Side-chain swaps in an antibody Fv modelled against a Chitinophaga DUF4945 protein

The starting design was an antibody Fv whose heavy chain (HC) and light chain (LC) sat across several strands and adjoining loops of a DUF4945 domain-containing protein from Chitinophaga. All structures and binding outcomes here were computed, and none was checked by experiment.

Target sequence: MKKIWIVFAVLLCCGACRKADIADKPGVSLPPVTNLALTAKDAGHVTLSWQIPTAIPTEIQQPLSVSVEVTQIVSAMKTISLSTELLPGAPVTYEYTLPDAAATYHFTVKLVGNTKKVDVNYSGTVYSPGETVANK

Starting design: VH: QVQLKQSGPGLVQPSQSLSITCTVSGFSLTSYGVHWVRQSPGKGLEWLGVIFLAGQKHYNTPFTSRLSINKDNSKSQVFFKMNSLQSNDTAIYYCARTGPGEPYVLAYWGQGTLVTVSA VL: DILLTQSPVILSVSPGERVSFSCRASQSDNNAVHWYQQRTNGSPRLLIKYDWMRESGIPSRFSGSGSGTDFTLSINSVESEDIADYYCQQNYNQKLTFGAGTKLELK

Co-folded model of the target and the binder:
Amino acid sequence: MKKIWIVFAVLLCCGACRKADIADKPGVSLPPVTNLALTAKDAGHVTLSWQIPTAIPTEIQQPLSVSVEVTQIVSAMKTISLSTELLPGAPVTYEYTLPDAAATYHFTVKLVGNTKKVDVNYSGTVYSPGETVANK
Amino acid sequence: QVQLKQSGPGLVQPSQSLSITCTVSGFSLTSYGVHWVRQSPGKGLEWLGVIFLAGQKHYNTPFTSRLSINKDNSKSQVFFKMNSLQSNDTAIYYCARTGPGEPYVLAYWGQGTLVTVSA
Amino acid sequence: DILLTQSPVILSVSPGERVSFSCRASQSDNNAVHWYQQRTNGSPRLLIKYDWMRESGIPSRFSGSGSGTDFTLSINSVESEDIADYYCQQNYNQKLTFGAGTKLELK
């Protein structure tokens, strides 16, 4: 009885201990953007704006890049990633023309940076948590 | 009745330009996008580009230097122009309308325009 | 860019049989798969949108399913009017991609 449990627990433990080949470097993180806002110029044109925090780890090479992911919300159970654009040079605004203004779009903004030192055990690219704003 | 009617078939000499007009009825070009897709035996269905409601355009990467899509909302017409045609551009060219609030769903299609590029 | 692989190339079935069309994406994403029918000398016709949502006017014998990288179109009882080519389509980064198609023919 206990022998079956021991074998089962060992197999589960070994399976559960597997990790990805590459992980983010421990202790190196990027803060999220602040004051993310969306302004509609008209029904089909929007401008995103944000601020980049000053407390960026010295291990991260600057200037940062900004990732903008546009997602269409089709229903509560279905969302579609329309595009992901990497903006160089640490911009603080982004212009977007909606494919169809009747649809609902979410915009997720992340800071992206590369570590100055290459470590083969960790990814050199770090993403901040995302901040999200919607056209409606 | 939603309809997309395309200008007739074309014979094009190498290096010349292709022009196709998609005339729409039963809807407004201010409310729906129009995509362009071609079909050939070698490459099947191949997306070329789109013009969306506010006039914003996106072209498939191989065509960015030679493709132009424009529209006239008041005439209910979408204009497709592709320059520098070669024999491998021989295909049936389609215009297709988006779904309502569904910019990447091709809900209604034109009848197609057979384009033959002579050798 | 995403590659859509449809299999098989040809399906041969008898009337009334159930048939399934496979569409496999080269990477998993949040995009949706849409399905089109094209009869000989016809334009493509939208059947299924967003993986499973049947377009208005499409017979209930057509259904869609799948997620991640594997998507399926099914006809639960094939009729002679269903002889056509079937294509899957996806969009990512504002580009559309089509599968190479599966031909349905009757035995």

Numbering runs sequentially along each chain, and residues without an HC or LC label belong to the target. HC F52, L53 and P103 gathered around the loop at P99 and D100, while the backbone of HC G101 hydrogen-bonded to Q72 and D100. The light chain followed the strand from K78 to L82: LC D51 formed a salt bridge with K78, LC N30, A32 and Y50 lay against I80, and LC N93 and Q94 made backbone hydrogen bonds with L82.

In the first round, HC A54I in CDR-H2 was predicted to strengthen binding. The alanine had only grazed H45 and T97, whereas isoleucine rested against both and against G44, probably filling space that a methyl group left open. HC Y104 also gained contact with P99. This design became the running best.

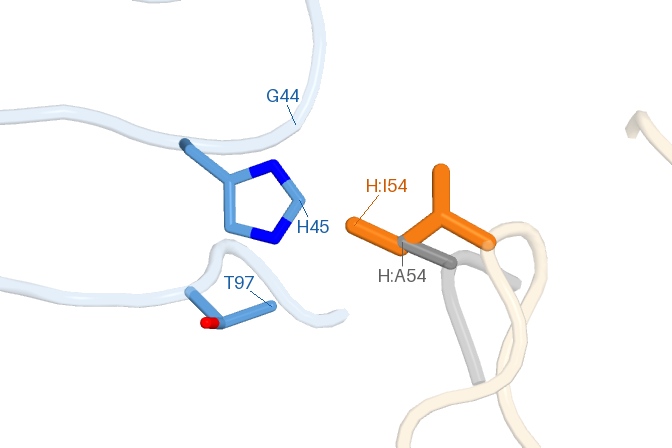
HC A54I beside G44, H45 and T97, with the old side chain gray, the new one orange and the target's residues blue. These views use one predicted model apiece and draw its polar contacts as dashes; the text follows the consensus of the predictions, so the two can differ.

The second round paired HC Y104F in CDR-H3 with LC Q94F in CDR-L3, and computed binding went up. HC F104 kept the tyrosine's contacts with L82 and P99, nonpolar neighbors that suit a plain ring. LC F94 settled against Y96, which glutamine had scarcely reached, and LC Y92 picked up S83. The aromatic pairing with Y96 may have helped, though neither swap was tried alone. Both were carried forward.

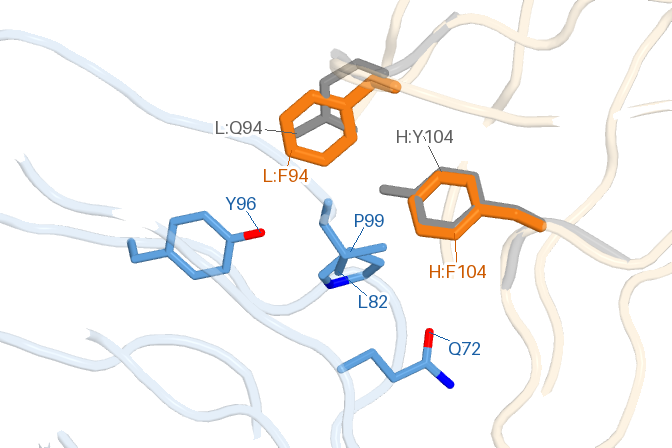
HC Y104F and LC Q94F with Q72, L82, Y96 and P99.

Round three combined HC F52N, L53F and F104L with LC Y50S and came out far behind in the prediction. No reliable pose emerged. The swaps removed aromatic rings that had covered P99, L82, V74 and I80, and added one beside D100. Losing so much nonpolar packing was a plausible cause, but no single swap could be blamed.

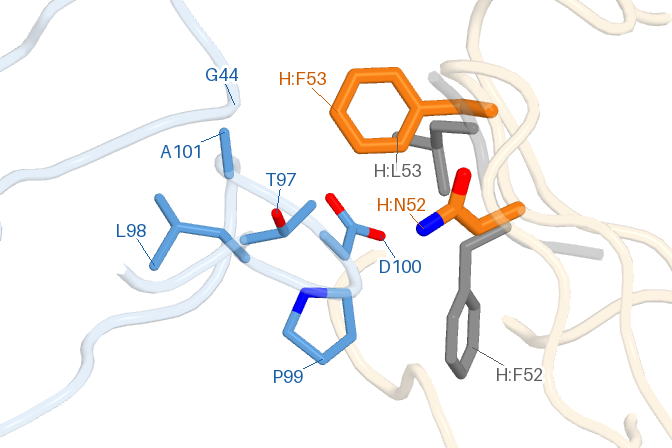
HC L53F and F52N laid onto the earlier design's pose, near G44 and T97 through A101.

LC Y92F, in round four, was expected to hurt binding. The tyrosine had lain along S81, L82 and S83; phenylalanine held no stable contact, and LC F94 lost Y96 as well. Since only a hydroxyl was removed, that group may have helped seat CDR-L3 on this serine-rich stretch. The tyrosine stayed.

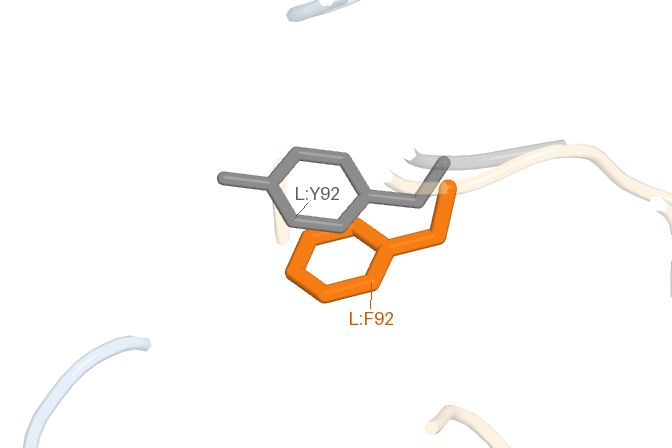
LC Y92F, with the old binder laid onto the new pose and no target residue close enough to be drawn.

Round five brought HC G101I and F104L together with LC Y50F and N91S, and computed binding fell sharply. The variant could not be placed with confidence. A branched side chain at HC 101 may have disturbed the backbone bonds to Q72 and D100, but the rings against L82 and I80 were altered too, as was a residue brushing L82, so the cause remained open.

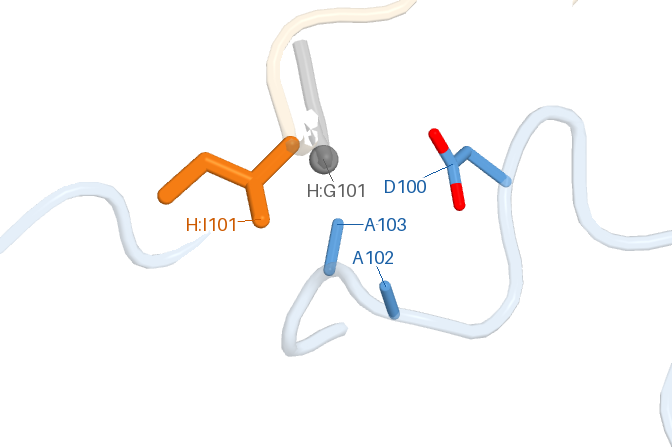
HC G101I laid onto the earlier design's pose, near D100, A102 and A103.

In round six, HC I54H and G101H with LC A32Y and N91D were predicted to weaken binding greatly. Again the pose was uncertain. Rings replaced the isoleucine against G44, H45 and T97, the glycine by D100 and the alanine on I80, while a charge arrived near L82. Crowding or poorly matched polarity could have been responsible.

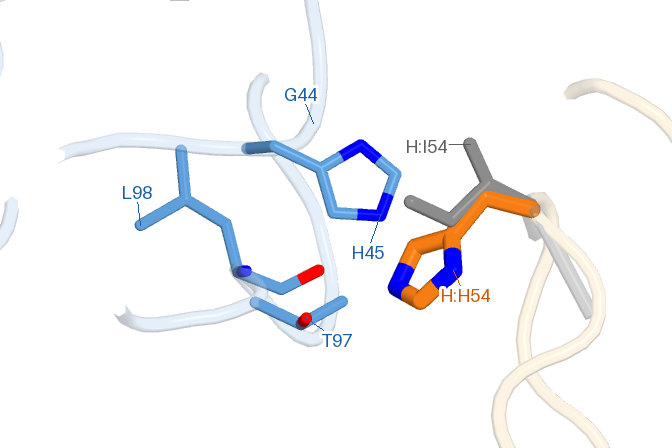
HC I54H laid onto the earlier design's pose, near G44, H45, T97 and L98.

With LC Y92S, round seven came out behind in the prediction. Serine merely brushed L82 where tyrosine had spanned S81 to S83, and a new contact between LC F94 and P99 did not make up for it. Read alongside LC Y92F, this suggested that the position needed both the ring and its hydroxyl.

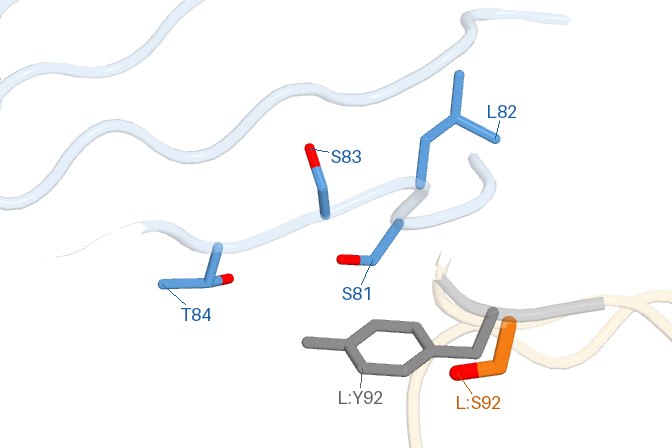
LC Y92S beside S81, L82, S83 and T84.

Round eight joined HC I54T to LC A32D, D51W and Y92V, and computed binding went down steeply. No dependable pose was found. The set shortened the side chain facing H45 and T97, put a charge by nonpolar I80, removed the salt-bridge partner of K78 and gave up the tyrosine along S81 to S83. Any of these might have contributed.

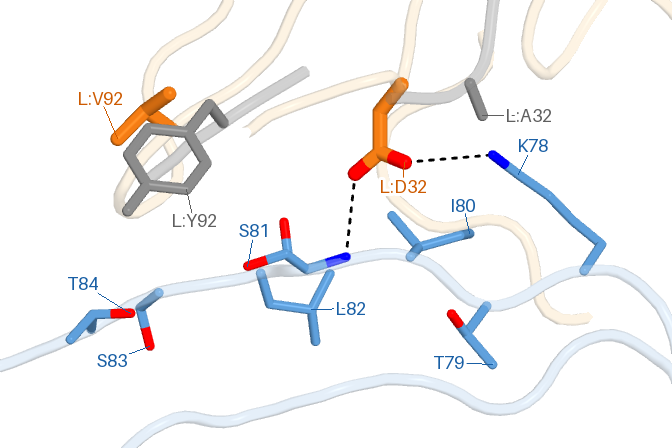
LC Y92V and A32D with the target strand from K78 to T84.

HC F52P and L53F, in round nine, were expected to hurt binding badly. The model gave no trustworthy placement. Proline removed the ring on P99 and may have bent CDR-H2, while phenylalanine added bulk by D100. As in round three, the loss of HC F52 could not be separated from HC L53F.

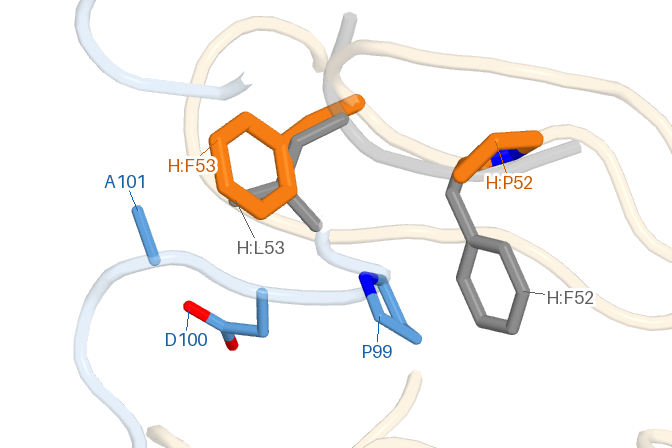
HC L53F and F52P laid onto the earlier design's pose, near P99, D100 and A101.

Round ten tested LC A32V in CDR-L1, which was predicted to weaken binding. Valine kept the alanine's contact with I80 and added K78, and LC F94 reached P99. These added contacts did not explain the decline, although a branched residue may have been too large for this spot.

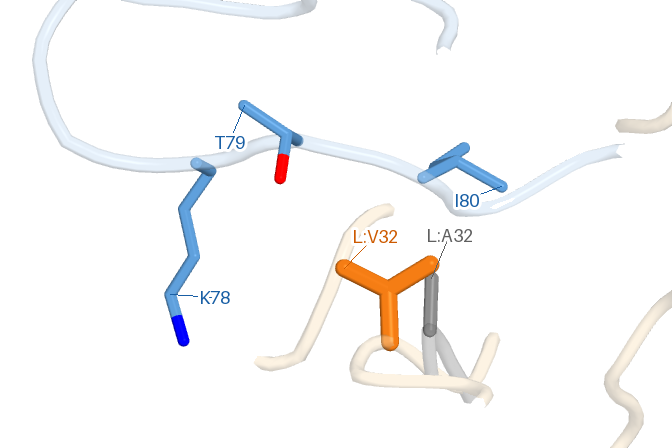
LC A32V beside K78, T79 and I80.

Round eleven coupled LC A32V with HC S31A in CDR-H1 and came out far behind in the prediction. Valine again met K78 and I80, and HC 31 only skimmed D100 as either serine or alanine. Elsewhere, LC N31 lost a backbone hydrogen bond to K78 and LC Y92 lost L82. The larger drop than with valine alone suggested that HC S31A added a cost, though its own contacts did not show why.

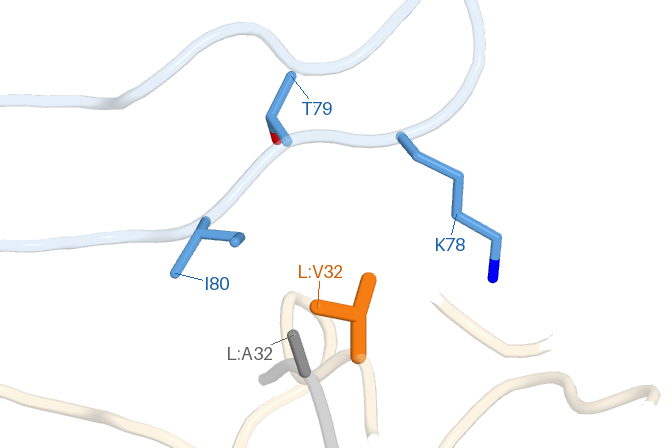
LC A32V, from the variant that also carried HC S31A, with K78, T79 and I80.

In round twelve, HC L53I with LC N31I, W52D and N91A was predicted to strengthen binding. HC I53 lay against D100 as leucine had. LC I31 gave up the backbone bond to K78, LC 52 had no lasting contact before or after, and LC 91 traded a faint touch on L82 for one on S81. The gains appeared among their neighbors: LC N30 hydrogen-bonded to the T79 backbone, LC M53 met K78 and LC N93 met S83. The swaps may have let the light chain settle along the strand, and together they became the running best.

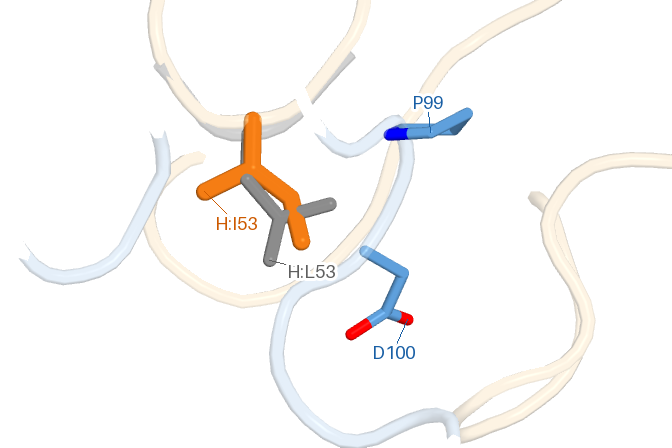
HC L53I beside P99 and D100.

HC I53G, in round thirteen, left computed binding about the same. Glycine lost the isoleucine's contact with D100, which implied that nonpolar packing against this charged residue contributed little. The running best kept isoleucine.

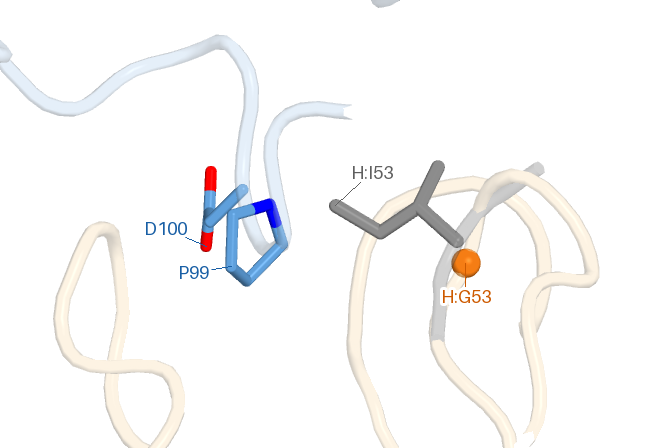
HC I53G beside P99 and D100.

Round fourteen paired HC F52L with HC G101W, and computed binding went down. Leucine still rested on P99, and tryptophan kept the backbone bonds to Q72 and D100 while adding contact with A102 and A103. The contacts offered no clear reason; leucine may have covered the proline less well, or tryptophan may have strained CDR-H3. Neither swap was kept.

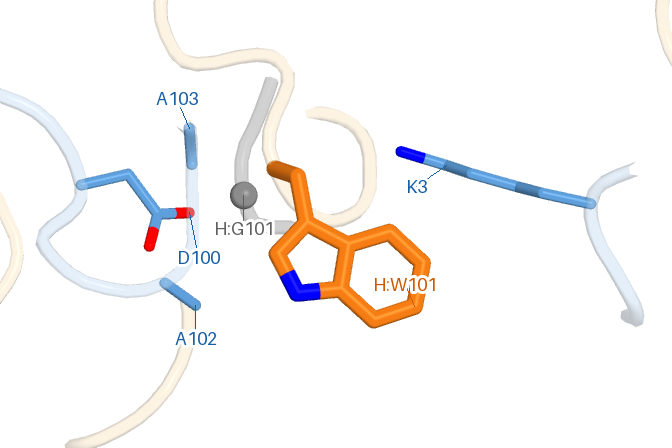
HC G101W with K3, D100, A102 and A103.

The best design overall was that of round twelve, carrying HC L53I, A54I and Y104F and LC N31I, W52D, N91A and Q94F. It came out far ahead of the start in the prediction, with a confidently modelled interface.

Final design: VH: QVQLKQSGPGLVQPSQSLSITCTVSGFSLTSYGVHWVRQSPGKGLEWLGVIFIIGQKHYNTPFTSRLSINKDNSKSQVFFKMNSLQSNDTAIYYCARTGPGEPFVLAYWGQGTLVTVSA VL: DILLTQSPVILSVSPGERVSFSCRASQSDNIAVHWYQQRTNGSPRLLIKYDDMRESGIPSRFSGSGSGTDFTLSINSVESEDIADYYCQQAYNFKLTFGAGTKLELK

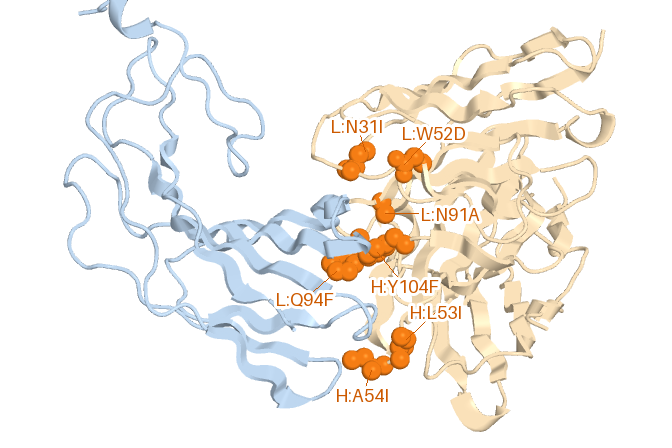
The final complex, with the target pale blue, the binder pale orange and the side chains that differ from the start as orange spheres.

For this target, the predictions favored a sizeable aliphatic residue at HC 54 against G44, H45 and T97, and tyrosine at LC 92, lying along S81 to S83 and hydrogen-bonding to T84. Both preferences rested on single swaps, as did that for a small alanine at LC 32 over I80. Less directly, they favored aromatic rings at HC 52 and 104 over P99 and L82, at LC 50 over V74 and I80, and at LC 94 against Y96. The best design also kept an aspartate at LC 51 for K78, glycine at HC 101 by Q72 and D100, and asparagines at LC 30 and 93 bonding to the strand's backbone, while HC 53 could do without a side chain. The predictions argued against trimming LC Y92, enlarging LC A32 or replacing several interface rings at once, and every variant that altered HC F52 or G101 fell behind, though always in company with other swaps.